# Side-chain replacements in a nanobody designed against PilT

The target was the twitching motility protein PilT from unclassified Cenarchaeum.

Target sequence: MVQVRLPDIICDTGFLIHMASGRIQDSGYVIGSVTYLVPDVVISELNGLMNNPGKYHDAVGALRLADSMQHIQLGKKYADQALLDYVKVHGGIVATTDRQLKRAIKAAGRSVISLHNNNIILE

Starting nanobody (VHH), numbered sequentially along the chain: QWQLVESGGGLVQAGGSLRLSCTASGFSIINILMGWYRQTAGNEREWVAFITSKGFAVYADSVKGRFTISRDNAKNTVYLQMNSLKPEDTAVYYCAAVFRDLEDASWGQGTPVTVSS

This is the structural model for those sequences.
Amino acid sequence: MVQVRLPDIICDTGFLIHMASGRIQDSGYVIGSVTYLVPDVVISELNGLMNNPGKYHDAVGALRLADSMQHIQLGKKYADQALLDYVKVHGGIVATTDRQLKRAIKAAGRSVISLHNNNIILE
Amino acid sequence: QWQLVESGGGLVQAGGSLRLSCTASGFSIINILMGWYRQTAGNEREWVAFITSKGFAVYADSVKGRFTISRDNAKNTVYLQMNSLKPEDTAVYYCAAVFRDLEDASWGQGTPVTVSS
Repeated sequence: MVQVRLPDIICDTGFLIHMASGRIQDSGYVIGSVTYLVPDVVISELNGLMNNPGKYHDAVGALRLADSMQHIQLGKKYADQALLDYVKVHGGIVATTDRQLKRAIKAAGRSVISLHNNNIILE
Repeated sequence: QWQLVESGGGLVQAGGSLRLSCTASGFSIINILMGWYRQTAGNEREWVAFITSKGFAVYADSVKGRFTISRDNAKNTVYLQMNSLKPEDTAVYYCAAVFRDLEDASWGQGTPVTVSS
């Protein structure tokens, strides 16, 4: 049996929060063409944010969105490093709003989905 | 038409345990983020725990390590195992089904829990 797999999009916490807010203009494009992956470390970060009253609503929205996606176990304590290590080995696209992580992913020769004025940018 | 029914509350001594149940009717919980909240008189509802449709549990810091949320999709039921109960855990406990929008979360009628010293 031969299987063809589409490129994976691995989401960080900030990107999930923005996506869940409903503000992303091309969310249908991102949702409709690829498989989304959510690492265990990102779920852990959302748990921490849910214990912050100022961030609770955003974190719950992101958790609900993540529940519709595939989950992966990376087992690492820090999300940024876990995402970078994953794509270096497996490939795929990182979806992030973190400028520092974006630079690290691009320096490793991998692609990033980011946001500019609520528009999804592949770079 | 569809509803959530909580059960299992009651009076218990500090250090004791209770298991709350929440059964959904009229809809399936299989793909739904489910959870528990609690409320004391004069206060807003406080989040306690959520469990994703994939089985990942997240907890409020005040209950972490003492409470365990679980789901049984075949029985359309979510549980909250509450161990090492403290008087501070006294509240009405509400089951929640969190759909796509937080504003549209569905709630049960609540089950009272009293933890006596």

All structures and all changes in binding were computational predictions, and none was checked by experiment.

## 1. p.Val98Ile + p.Leu102Arg

The first variant, p.Val98Ile + p.Leu102Arg in CDR3, was predicted to bind more tightly than the starting design, which could not be placed reliably on the target. Binder Ile98 packed against Arg64 in a target helix, while binder Arg102 only grazed that residue. The extra carbon of isoleucine may have helped it reach the aliphatic part of the target arginine, but the two contributions could not be separated. Both replacements were carried forward.

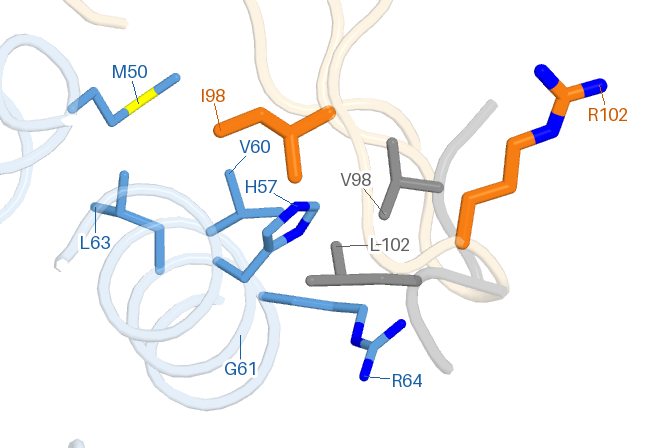
Replacements p.Val98Ile + p.Leu102Arg, with old side chains in gray, new ones in orange and target residues, including Val60, Leu63 and Arg64, in blue. Only one of the repeated predictions is pictured each time, with dashes for its possible hydrogen bonds; the discussion ignores those that don't recur across predictions.

## 2. p.Leu33Tyr + p.Phe99Glu

With p.Leu33Tyr + p.Phe99Glu, predicted binding was greatly reduced relative to the best design so far. Leu33 in CDR1 had rested against target Leu63 and Arg64, and Phe99 in CDR3 had lightly touched Arg64. The variant had no dependable binding geometry and was dropped. A tyrosine ring may have crowded the target helix, although the new negative charge at position 99 could also have contributed.

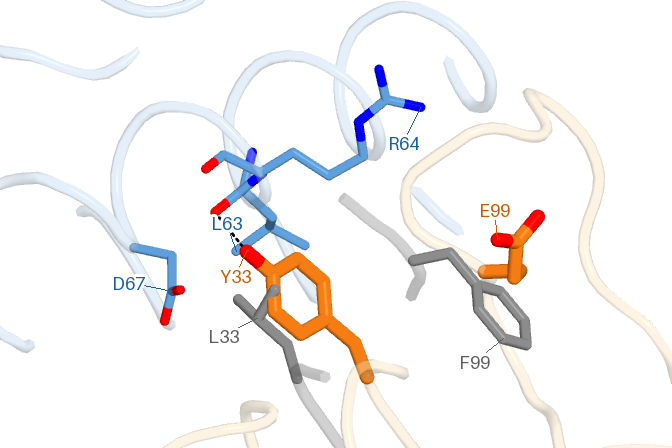
Replacements p.Leu33Tyr + p.Phe99Glu with target Leu63, Arg64 and Asp67.

## 3. p.Leu33Val

The single CDR1 replacement p.Leu33Val was predicted to impair binding severely. Whereas leucine had packed against target Leu63 and Arg64, valine gave no trustworthy complex, so leucine stayed. Both residues are hydrophobic, which suggests that shape mattered here. Valine is shorter and branches directly beside the backbone, and it may have given up the reach of leucine while adding bulk in an awkward place.

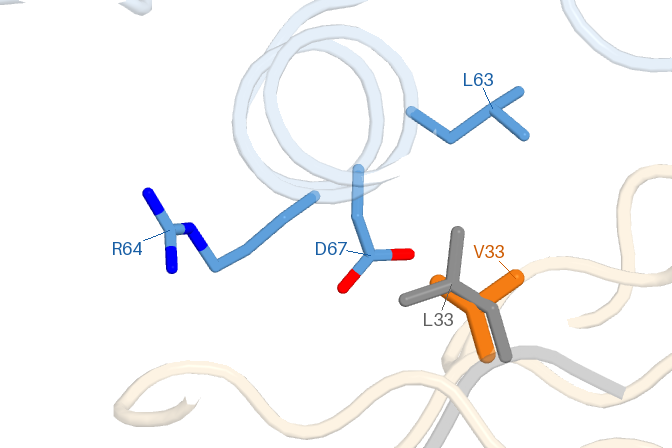
Replacement p.Leu33Val beside target Leu63, Arg64 and Asp67.

## 4. p.Ala57Gln

For p.Ala57Gln in CDR2, the predicted effect was strongly negative, and alanine was retained. Binder Ala57 had made no consistent contact with the target, and the variant's position on PilT was uncertain. The contacts therefore did not explain the result, though an indirect effect on the shape of the loop is possible.

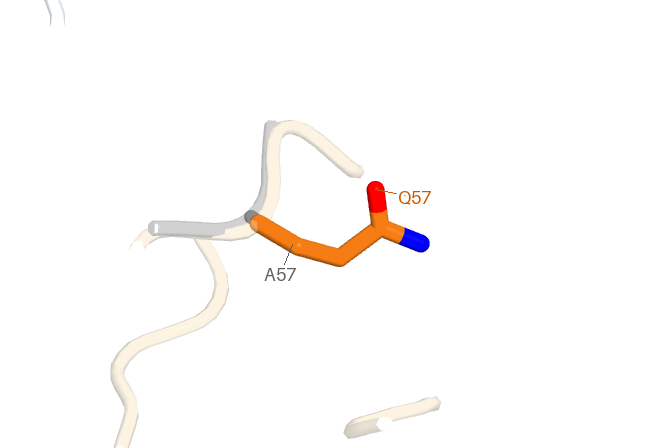
Replacement p.Ala57Gln overlaid on the earlier design's pose, with no target residue near enough to be drawn.

## 5. p.Phe50Val + p.Ser53Ile

The CDR2 variant p.Phe50Val + p.Ser53Ile was predicted to bind much more weakly and was not kept. Binder Phe50 had lain against target Leu63, while binder Ser53 had formed backbone and side-chain hydrogen bonds with target Asp67. No reliable complex was obtained afterwards. Valine offers less packing surface than phenylalanine, and isoleucine lacks the serine hydroxyl, so either replacement could have been responsible.

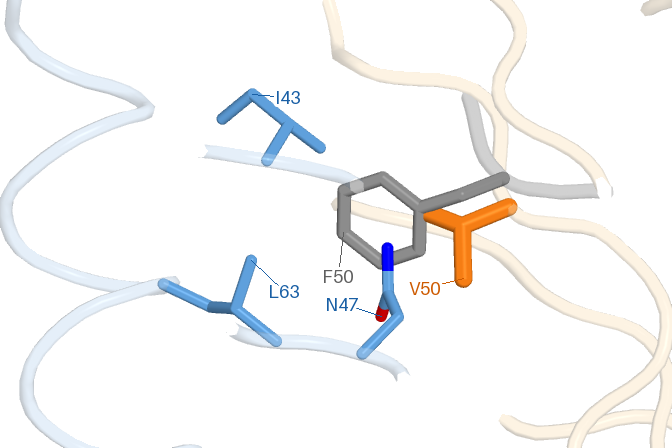
Replacement p.Phe50Val with target Ile43, Asn47 and Leu63.

## 6. p.Thr52Gln + p.Asp101Tyr

Combining p.Thr52Gln + p.Asp101Tyr sharply reduced predicted binding. Thr52 in CDR2 had only brushed target Asp67 and His71, and Asp101 in CDR3 had no regular partner on the target. These sparse contacts did little to explain why the variant lacked a well-defined binding mode. Glutamine may have been too long for position 52, but it was not tested alone. Neither replacement was retained.

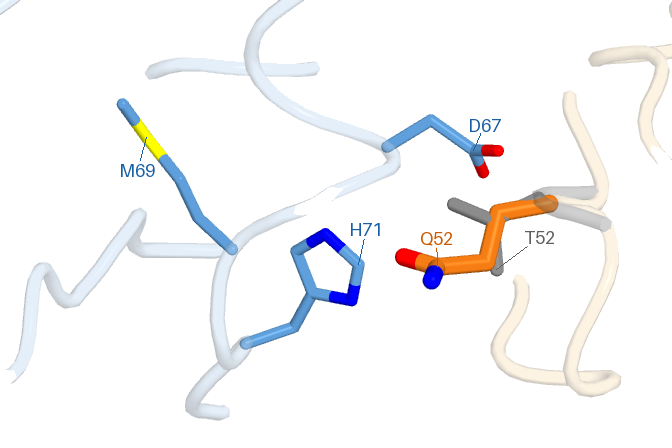
Replacement p.Thr52Gln superimposed on the earlier design's pose, near target Asp67, Met69 and His71.

## 7. p.Ser53Val

Replacement p.Ser53Val in CDR2 had a large negative predicted effect, and serine was kept. Serine had hydrogen-bonded to target Asp67, whereas the valine variant could not be positioned with confidence. A small hydroxyl-bearing side chain is a good partner for a carboxylate. Valine probably removed that pairing and presented nonpolar methyl groups to a charge that needed hydrogen bonds or water.

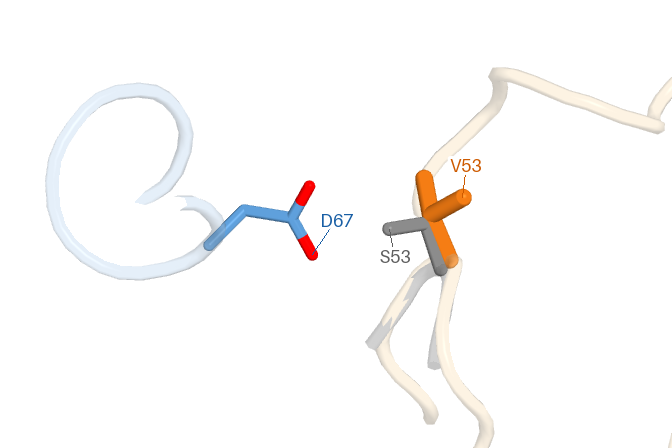
Replacement p.Ser53Val next to target Asp67.

## 8. p.Thr52Gln + p.Val58Lys

The CDR2 pair p.Thr52Gln + p.Val58Lys was predicted to impair binding greatly and was discarded. Binder Thr52 had made marginal contact with target Asp67 and His71, as had binder Val58 with target Ile43. The variant yielded no credible arrangement of the two chains. Both replacements exchanged compact, branched residues for long, flexible ones, and lysine would also bring a charge near a hydrophobic side chain, but their individual effects remained unknown.

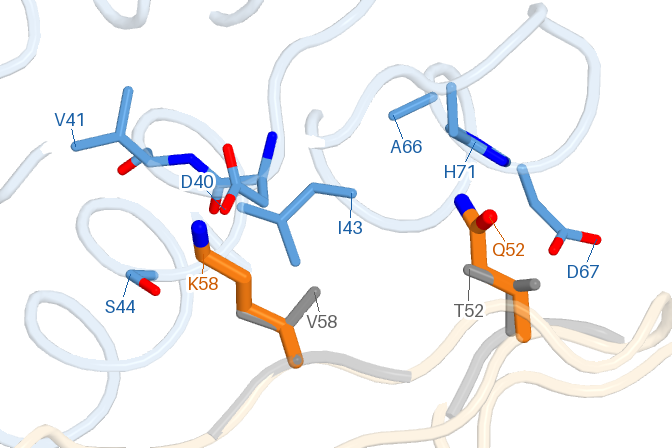
Replacements p.Thr52Gln + p.Val58Lys laid onto the earlier design's pose, with target residues including Asp40, Ile43, Asp67 and His71.

## 9. p.Leu33Ala

The CDR1 variant p.Leu33Ala was predicted to bind much more tightly and became the best design so far. Leucine had contacted target Leu63 and Arg64, while alanine packed against target Asp67. Elsewhere, binder Ile98 gained packing with target Val60, and framework Trp107 gained packing with target Met50 and a hydrogen bond to target Tyr56.

These distant gains suggest that a very small side chain let the nanobody settle more fully against the target helices. Shortening alone was not the explanation, because valine had fared far worse than leucine. Alanine may have suited the site by being both small and unbranched.

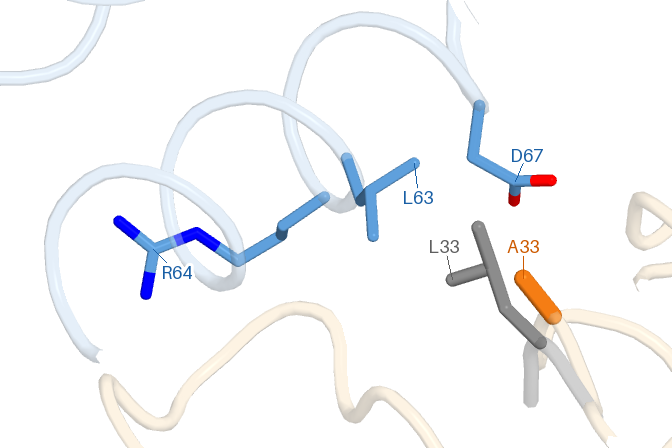
Replacement p.Leu33Ala beside target Leu63, Arg64 and Asp67.

## 10. p.Glu103Gly

After p.Glu103Gly in CDR3, predicted binding was essentially unchanged. Glycine preserved the backbone hydrogen bond that glutamate had made with target His57, suggesting that the acidic side chain contributed little. Binder Ile98 gained packing with target Leu63, while binder Arg102 lost a backbone hydrogen bond to target Arg64, and these shifts may have offset each other. The replacement was not carried forward.

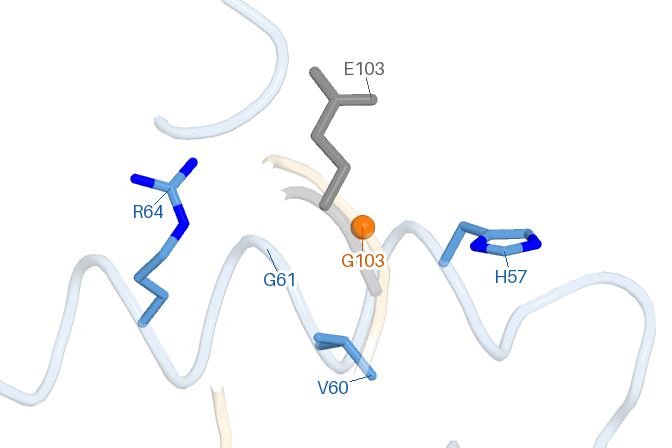
Replacement p.Glu103Gly with target His57, Val60, Gly61 and Arg64.

## 11. p.Phe50Leu + p.Lys54Gln

The predicted effect of p.Phe50Leu + p.Lys54Gln, both in CDR2, was strongly negative. In the best design so far, binder Phe50 packed across target Ile43, Asn47 and Leu63, whereas binder Lys54 merely skirted target Asp67, Ser68 and Met69. The variant had no settled orientation and was set aside. Leucine may have failed to span the two helices as the aromatic ring did, although a cost from removing the lysine charge could not be excluded.

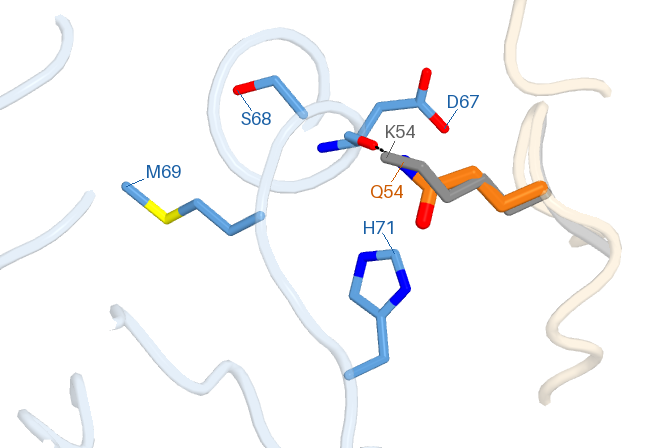
Replacement p.Lys54Gln near target Asp67, Ser68, Met69 and His71.

## 12. p.Arg100Ile

With p.Arg100Ile in CDR3, the nanobody was predicted to bind more weakly. Arginine had formed a salt bridge with target Asp67, but the shorter, uncharged isoleucine made no persistent target contact. Binder Ile98 gained packing with target Leu63, which apparently did not make up for the missing charge pair. Arg100 was retained.

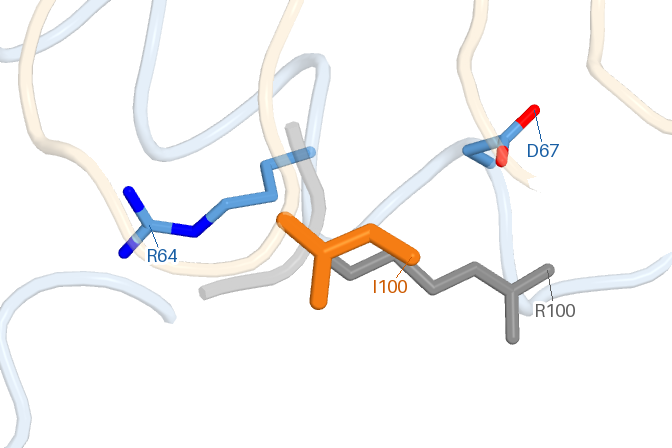
Replacement p.Arg100Ile with target Arg64 and Asp67.

## 13. p.Phe56His

Predicted binding fell steeply with p.Phe56His in CDR2. Phenylalanine had covered a broad target patch comprising helical Asp40 and Ile43, strand residues His71 and Ile72, and loop residue Gln73. The histidine variant could not be placed reliably and was not kept. Although histidine is also aromatic, its smaller and more polar ring was probably a poor substitute for this extensive packing.

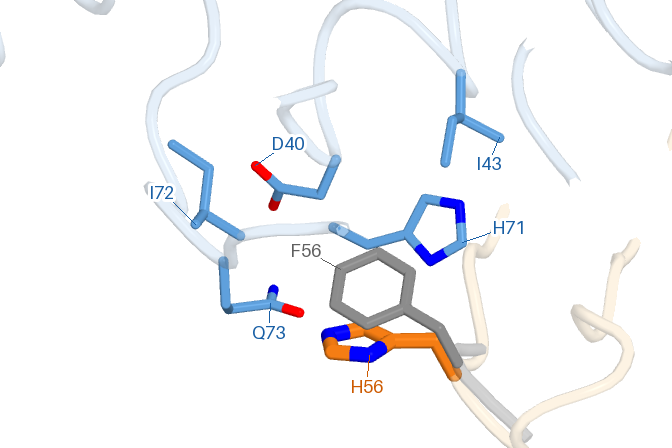
Replacement p.Phe56His overlaid on the earlier design's pose, among target Asp40, Ile43, His71, Ile72 and Gln73.

## 14. p.Ala33Val + p.Glu103Gly

Variant p.Ala33Val + p.Glu103Gly was predicted to bind far more weakly and was dropped. Ala33 in CDR1 had packed against target Asp67, and Glu103 in CDR3 had made a backbone hydrogen bond with target His57. The new complex was too uncertain for contacts to be assigned. Because p.Glu103Gly alone had been about neutral in the same design, valine was the likely cause, consistent with poor tolerance of branching next to the backbone at position 33.

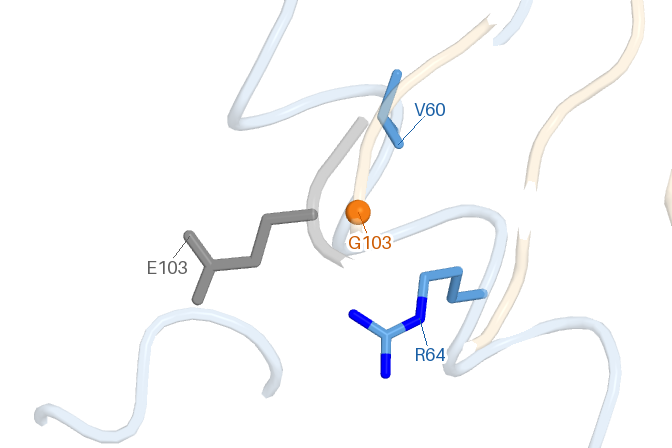
Replacement p.Glu103Gly with target Val60 and Arg64.

## 15. p.Phe99Arg

Replacement p.Phe99Arg in CDR3 was predicted to improve binding and was carried forward. Phenylalanine had only grazed target Arg64, whereas arginine formed a backbone hydrogen bond with it. The backbone hydrogen bond of binder Glu103 also moved from target His57 to Arg64, and binder Val58 lost its packing with target Ser44. The new arginine made no salt bridge to the target, so the benefit may have come from a loop adjustment, with a polar side chain better suited to an exposed position.

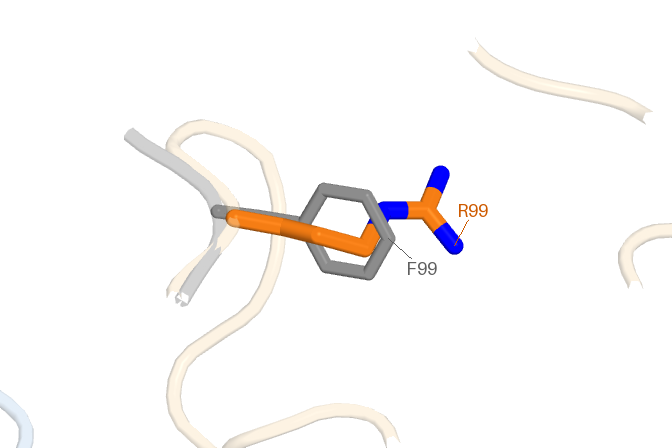
Replacement p.Phe99Arg, with no target residue close enough to be drawn.

## 16. p.Thr52Tyr + p.Val58Ser

For p.Thr52Tyr + p.Val58Ser in CDR2, predicted binding was greatly reduced, and neither replacement was kept. Tyrosine maintained the packing of threonine against target His71 and also reached target Ile43. Serine made only faint contact with target Asp40 and Ile43, where valine had packed. Binder Phe56 meanwhile lost its packing with target Asp40, Ile43 and Ile72. The tyrosine may have displaced the phenylalanine ring, or the smaller serine may have left it unsupported.

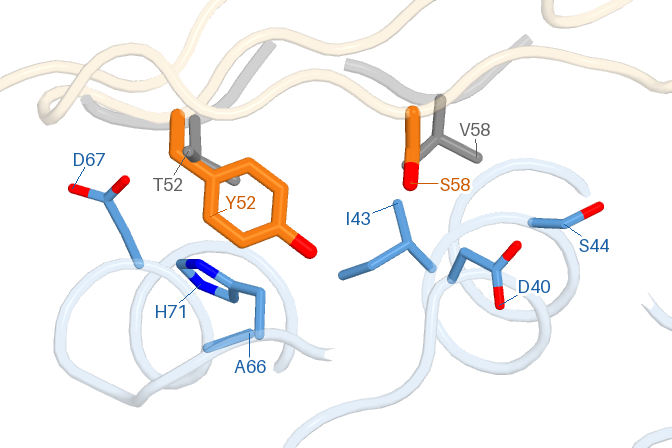
Replacements p.Thr52Tyr + p.Val58Ser with target residues including Asp40, Ile43, Ser44 and His71.

## 17. p.Tyr59Gln

Replacement p.Tyr59Gln in CDR2 left predicted binding about the same. Tyrosine had made only glancing contact with target Ser44, and glutamine had no stable target partner. The position seemed to lie at the rim of the interface, where the aromatic ring added little. The best design so far kept Tyr59.

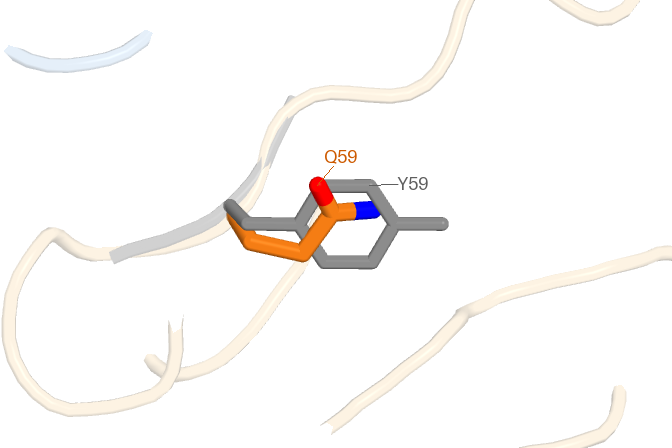
Replacement p.Tyr59Gln, with no target residue within drawing range.

## 18. p.Ser53Asp

The CDR2 replacement p.Ser53Asp was predicted to impair binding severely and was not adopted. In place of a complex with serine hydrogen-bonded to target Asp67, no convincing binding mode emerged. A charged aspartate side chain cannot donate a hydrogen bond and would be expected to repel the target carboxylate. Together with the valine result, this suggested a need for a small hydrogen-bond donor, which polarity alone did not meet.

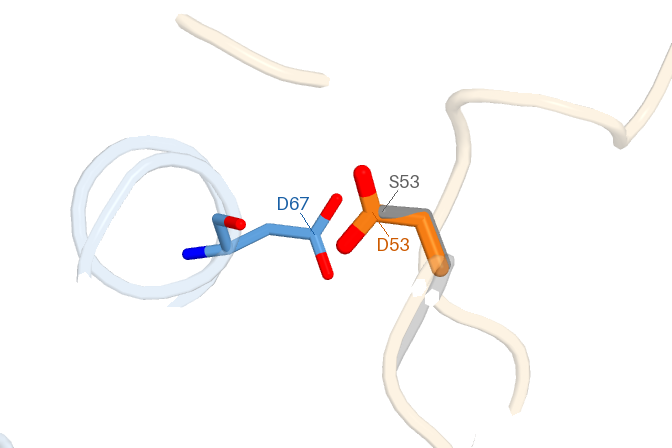
Replacement p.Ser53Asp superimposed on the earlier design's pose, beside target Asp67.

## 19. p.Thr52His

With p.Thr52His in CDR2, the predicted effect was large and negative, so threonine remained. Threonine had packed against target His71, while the histidine variant had no reliable placement. This variant isolated position 52, where glutamine and tyrosine had appeared only in pairs. All three are larger than threonine and all accompanied large predicted losses, which is consistent with limited room at this site.

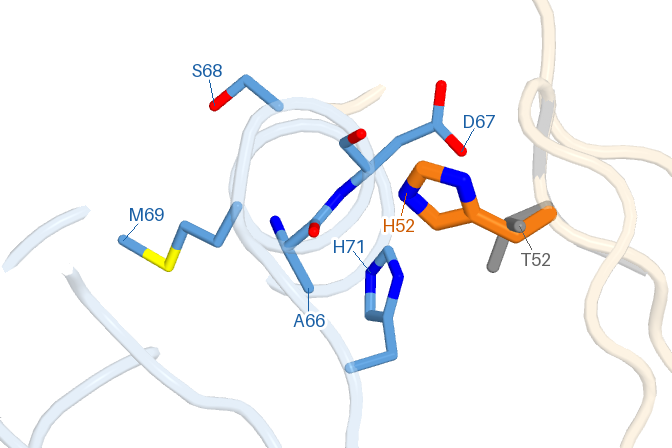
Replacement p.Thr52His laid onto the earlier design's pose, with target residues including Asp67, Met69 and His71.

## The final design and the preferences of the target

The best design overall was variant 15, which carried p.Leu33Ala + p.Val98Ile + p.Phe99Arg + p.Leu102Arg. It was predicted to bind much more tightly than the starting nanobody, and its interface was modelled with confidence.

Final sequence: QWQLVESGGGLVQAGGSLRLSCTASGFSIINIAMGWYRQTAGNEREWVAFITSKGFAVYADSVKGRFTISRDNAKNTVYLQMNSLKPEDTAVYYCAAIRRDREDASWGQGTPVTVSS

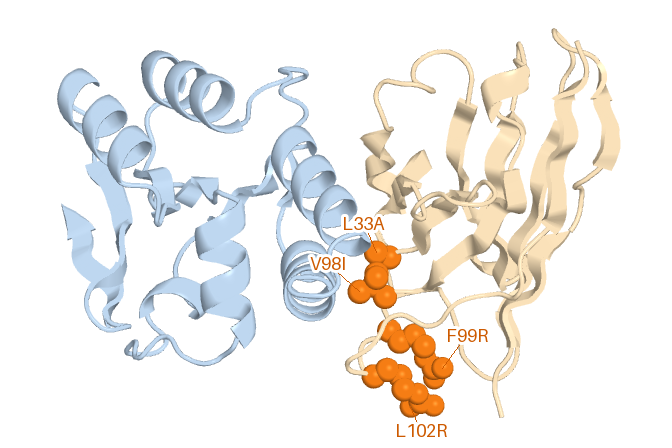
The whole final complex, with the target in pale blue, the binder in pale orange and side chains that differ from the start as orange spheres.

The predictions favored a binder that surrounded target Asp67 with complementary residues: a small hydrogen-bond donor at position 53 (Ser), a positive charge at 100 (Arg) and a minimal, unbranched side chain at 33 (Ala). Alongside these, they favored hydrophobic packing from CDR2. Binder Phe50 bridged target Ile43, Asn47 and Leu63, and binder Phe56 covered the patch between target Asp40 and Gln73, flanked by the binder's compact Thr52 and Val58.

In CDR3, the favored arrangement set aliphatic Ile98 against target Val60, Leu63 and Arg64, while binder Arg99, Arg102 and Glu103 formed backbone hydrogen bonds with that same target arginine. Binder Ala105 and framework Tyr37, Arg45, Trp47 and Trp107 extended the interface over target Ser44, Asn47, Met50, Asn51 and Tyr56, although none of these binder positions was varied. Glutamine at binder position 59 and glycine at 103 were tolerated without benefit.

The single replacements argued against valine at binder position 33, histidine at 52 or 56, a nonpolar or acidic residue at 53, glutamine at 57 and loss of the charge at 100. Smaller residues at 50 and polar ones at 58 also appeared unfavorable, but only in paired replacements. Overall, the predictions favored small side chains at positions 33, 52 and 53, intact aromatic packing around target Ile43, and polar partners for target Asp67.